Student: The target is a DUF2513 domain-containing protein from Enterococcus: MKLNHDCIRDLMLSVEENLKIDEVLESSDLESFAFFSKYSEEDIVYTILKLSEAHYLKVETQYGDDTLQTLLITDVTWSGHQFLDTIRDNKVWKNTKSIVSKFSSVSVTLLKEVASTVLLEMIHKQINQS

The starting design is a 73-residue minibinder: QKEELEREIKRLKKLKRKAKRGLRKVLKARERANPTGEDEEAIEQYFFNAITFFSRVIRALRSAIRRLERLLQ

Where do they meet?

Tutor: Two binder helices cover a largely acidic site. Helix 1 faces the target's D22, E23, V24, D29 and E60; helix 2 faces its E26, S28 and Q62. All structures and effects here come from comparing computer predictions, not from measurements.

Student: Is the binder with K20→R + I58→Y predicted to retain, exceed or fall short of the starting design's binding?

Tutor: It falls far short. K20 forms salt bridges with target E23 and D29, and I58 rests against target E26. Both replacements are larger and might crowd the site, but the variant has no reliable placement to inspect.

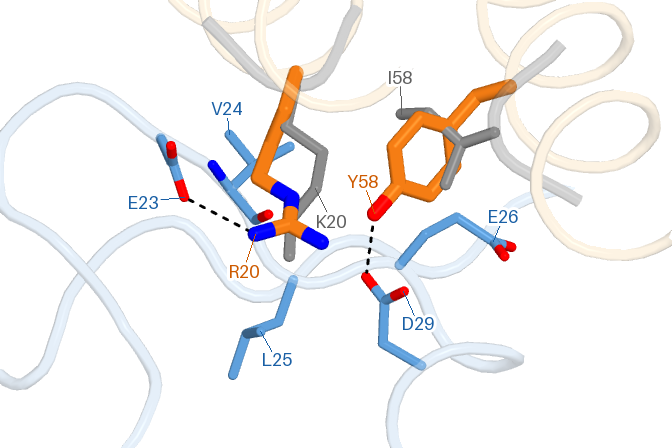
K20→R + I58→Y near target E23, E26 and D29, with old side chains gray, new ones orange and target residues blue. Here and below, any dashes link polar atoms that lie close in one sampled model; the text counts only contacts that most of the models share.

Student: Does R17→A + R59→H make a better binder?

Tutor: No, a much worse one is predicted, with no settled position. R17 only grazes target E23, whereas R59 pairs with target E26 and hydrogen-bonds to the Q69 backbone. Shorter, mostly uncharged histidine probably cannot do both.

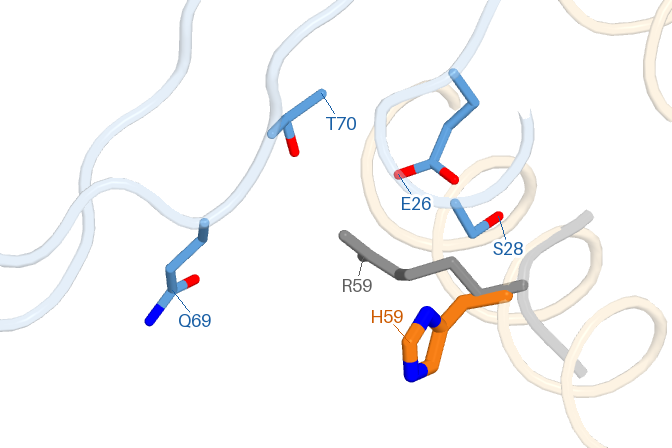
R59→H near target E26 and Q69.

Student: Does L27→R + I51→L + I58→H improve binding?

Tutor: No, predicted binding is far worse. The original hydrophobic residues touch target E60, Q62 and E26, respectively. Arginine beside E60 sounds attractive, but the variant's docking is too uncertain to reveal what goes wrong.

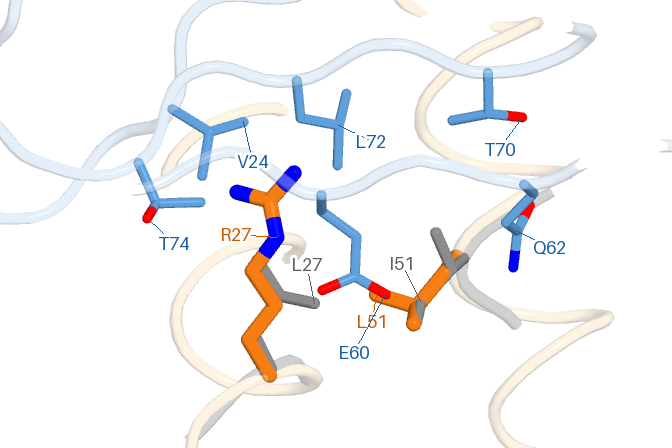
L27→R + I51→L, overlaid on the earlier pose, near target E60 and Q62.

Student: Might L23→Y + F48→L be expected to bind more poorly?

Tutor: Yes, much more poorly, with no dependable arrangement. L23 meets the target's hydrophobic V24 and L72, where tyrosine may be too bulky. Leucine also removes the F48 ring that lies against target Q62.

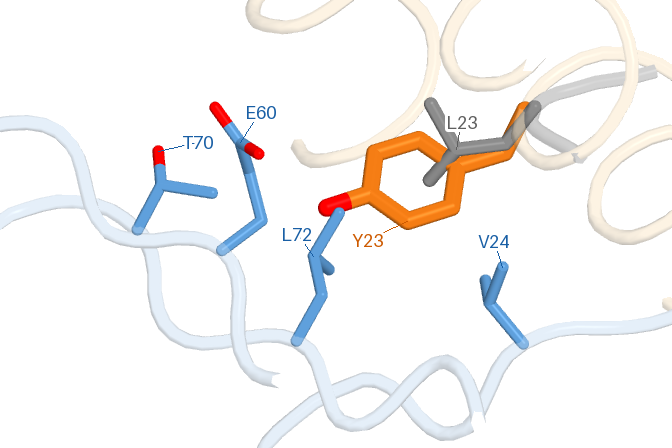
L23→Y, overlaid on the earlier pose, near target V24 and L72.

Student: Does K20→P + R24→Q + L27→F gain affinity?

Tutor: No, predicted affinity drops sharply. F27 touches more of the target, including T70 and L72, but the binder shifts. The salt bridges from positions 20 and 24 vanish, as do those from binder R21 and R30. Proline may also distort helix 1.

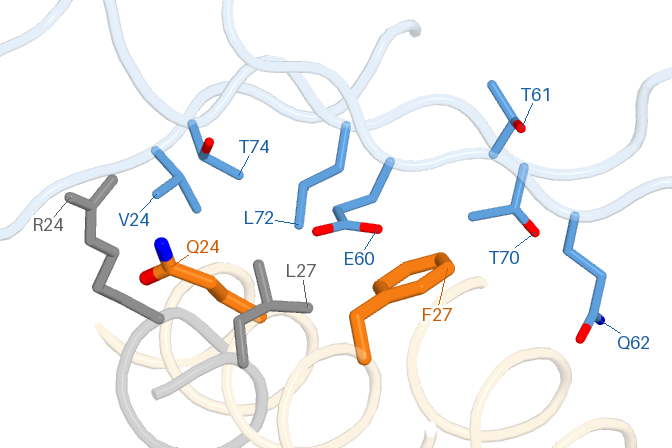
R24→Q + L27→F near target V24, E60, L72 and T74.

Student: How does R30→A + F48→Y compare with the best design so far?

Tutor: It falls well short, with no trustworthy predicted placement. Alanine cannot keep R30's salt bridge to target E60, and tyrosine adds a hydroxyl near target Q62. Either could matter.

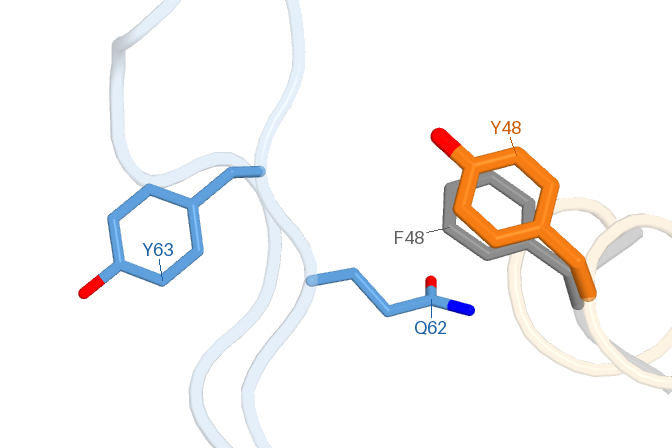
F48→Y near target Q62 and Y63.

Student: Does I51→V + R66→T make a better binder?

Tutor: No, it is predicted to be about the same. Valine still reaches target Q62, and threonine gives up only a faint contact with target E31. The starting design remains our reference.

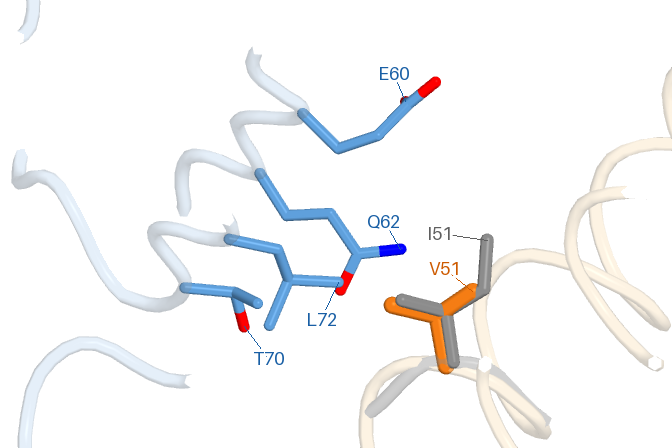
I51→V near target Q62 and T70.

Student: Does R24→K + T52→S improve binding?

Tutor: Yes, in the prediction. R24 forms a salt bridge with target D75 and hydrogen-bonds to the T74 backbone. Lysine gives up the bridge but bonds to the backbones of target I21, E23 and T74, suggesting that its compact charged tip suits this loop. S52 loses threonine's hydrogen bond to target Q62, while binder E31 gains a salt bridge with target K58. Both swaps carry forward, their separate effects unknown.

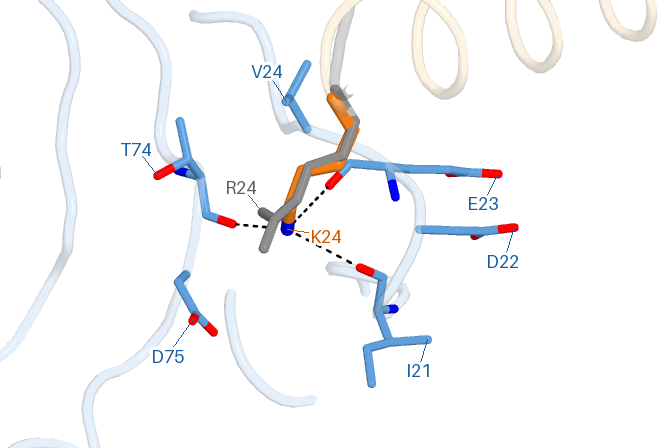
R24→K near target I21, E23, T74 and D75.

Student: Might adding K20→R + L27→F + I51→V be expected to weaken binding?

Tutor: Yes, greatly. R20 keeps both salt bridges but leaves target V24, F27 spreads onto target V24 and L72, and V51 still touches target Q62. K24 loses its bond to the target E23 backbone. Extra bulk may disturb the fit, though the contacts don't fully explain so large a drop.

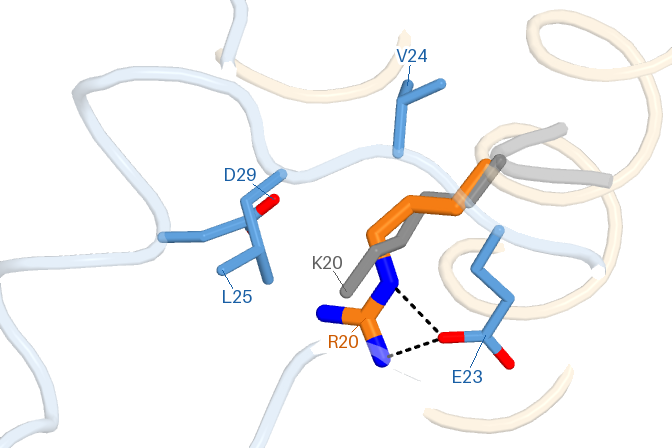
K20→R near target E23, V24 and D29.

Student: Does R21→Q + L27→S gain affinity?

Tutor: No, predicted affinity is far lower, and the docking uncertain. Glutamine lacks the charge for R21's salt bridge to target E23, and serine is probably too small to cover target E60 and T74 as leucine does.

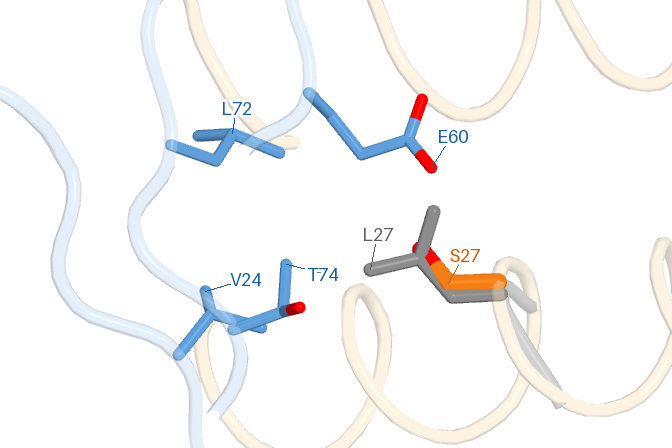
L27→S, overlaid on the earlier pose, near target E60 and T74.

Student: Does L23→Y + K24→R + R59→N retain, exceed or fall short of the best design so far?

Tutor: It is predicted to fall far short, without a clear binding position. The starting design accommodates R24, so suspicion falls more on tyrosine crowding target V24 and L72, or asparagine losing the salt bridge to target E26.

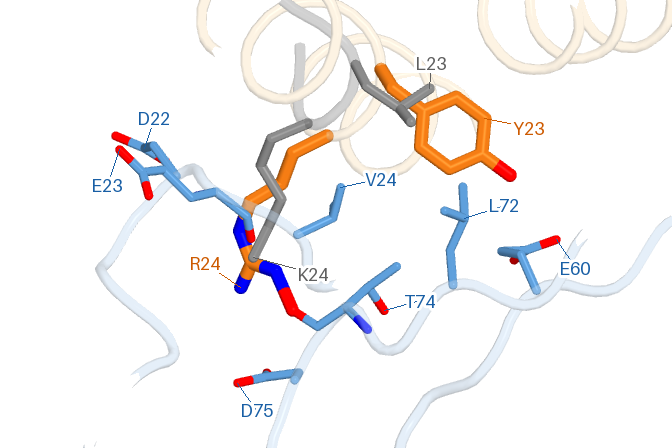
K24→R + L23→Y near target V24, L72 and T74.

Student: Does R17→A + S55→A make a better binder?

Tutor: No, a worse one is predicted. Position 17 still brushes target E23; position 55 still brushes target E26 and T70, but no longer L72. Such faint contacts don't explain the decline, although losing a positive charge near an acidic surface might contribute.

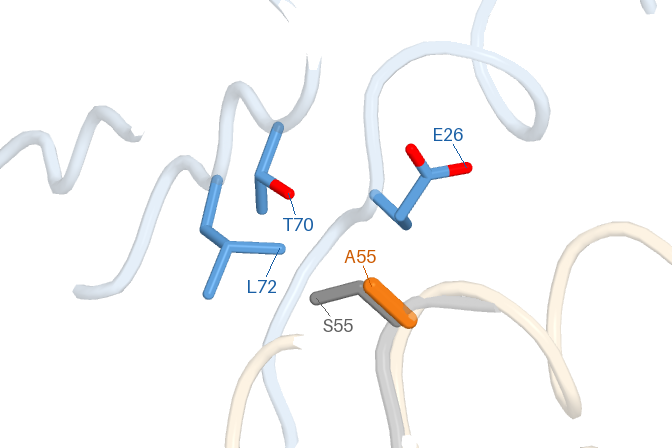
S55→A near target E26, T70 and L72.

Student: Does L23→A + I51→V + F53→A improve binding?

Tutor: Yes, predicted binding improves. A23 keeps target V24 but releases L72, V51 keeps target Q62, and position 53 has no lasting target contact before or after. K24 gains side-chain contact with target T74, while L27 loses it. Smaller residues may let the helices settle better, but no swap is isolated. All three carry forward.

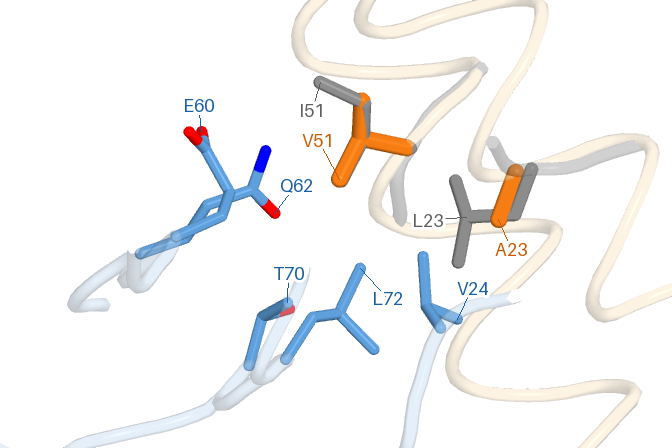
I51→V + L23→A near target V24, Q62 and L72.

Student: Might K24→E + F48→N be expected to bind more poorly?

Tutor: Yes, far more poorly. Glutamate loses lysine's backbone hydrogen bonds and puts negative charge beside target D22, probably causing repulsion. N48 keeps its backbone bond to target Q62, but both it and V51 stop nestling against that residue.

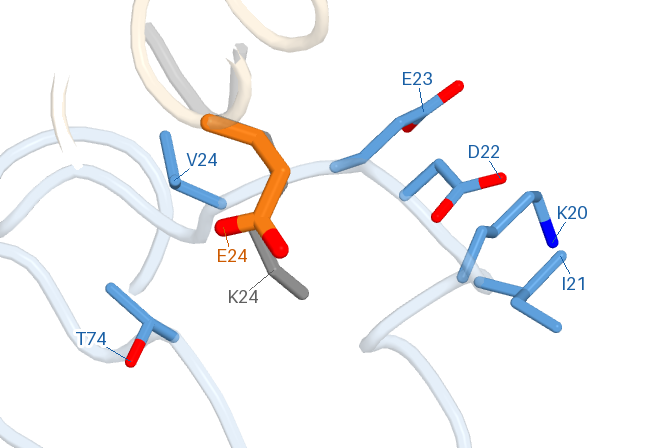
K24→E near target D22 and E23.

Student: Does K24→Y + E31→Q + S52→Y gain affinity?

Tutor: No, predicted affinity is about unchanged. Y24 lies against target D22, E23 and V24 without lysine's hydrogen bonds, and Q31 loses the salt bridge to target K58. Y52 only skims the target, but binder R56 gains a bond to the target Q69 backbone, perhaps compensating. These swaps are not kept.

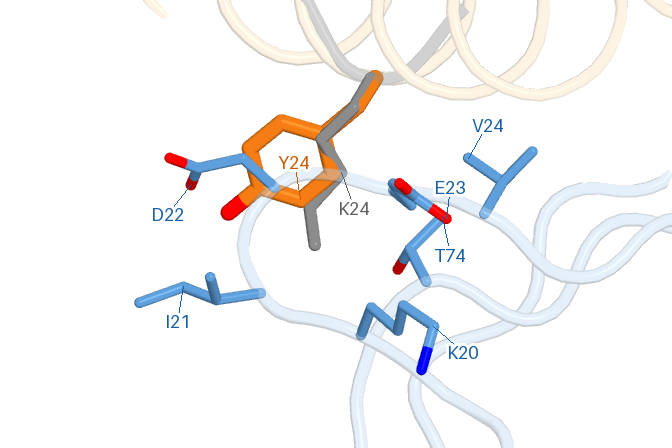
K24→Y near target D22, E23 and V24.

Student: Where does K24→I + L27→K + R59→I stand against the best design so far?

Tutor: Far below it in predicted binding, with no convincing placement. Isoleucine can reproduce neither K24's hydrogen bonds to the target backbone nor R59's salt bridge to target E26. Lysine at 27, beside target E60, evidently doesn't make up the difference.

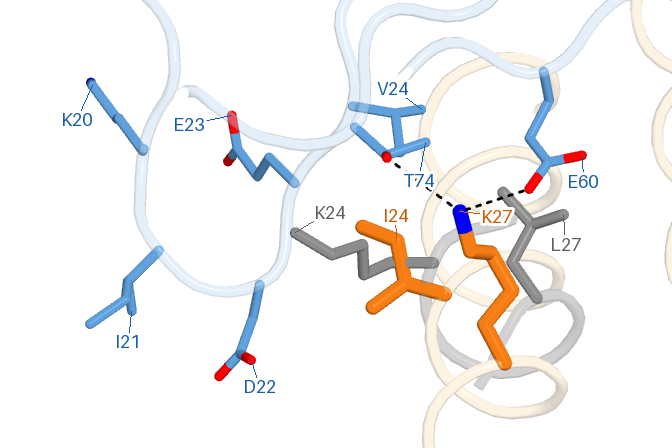
K24→I + L27→K near target E23, E60 and T74.

Student: Which design comes out best overall?

Tutor: The one with L23→A + R24→K + I51→V + T52→S + F53→A, predicted to bind far better than the start, with a confidently modelled interface: QKEELEREIKRLKKLKRKAKRGAKKVLKARERANPTGEDEEAIEQYFFNAVSAFSRVIRALRSAIRRLERLLQ

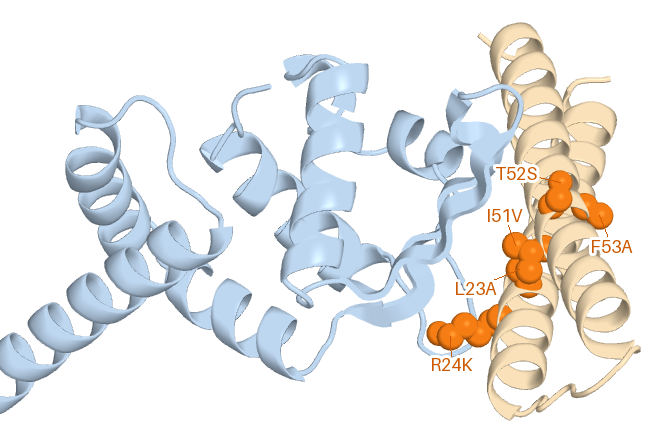
The final complex, with the target pale blue, the binder pale orange and side chains that differ from the start as orange spheres.

Student: What does this target want from a binder?

Tutor: The predictions favor positive side chains facing its acidic residues: binder K16 and K20 at D29, R21 at E23, R30 at E60 and R59 at E26. They favor lysine at 24, bonding to the target backbone, although tyrosine is tolerated in one combination, and they keep binder R62 bonded to the backbone of target S28.

Among the binder's hydrophobic residues, they favor small A23 at target V24, L27 at E60, F48 and V51 at Q62, and I58 at E26. They disfavor negative charge at 24, tyrosine at 23, proline at 20, and replacing L27, F48, I58 or R59. Because the swaps all come in groups, these preferences for individual positions remain inferences.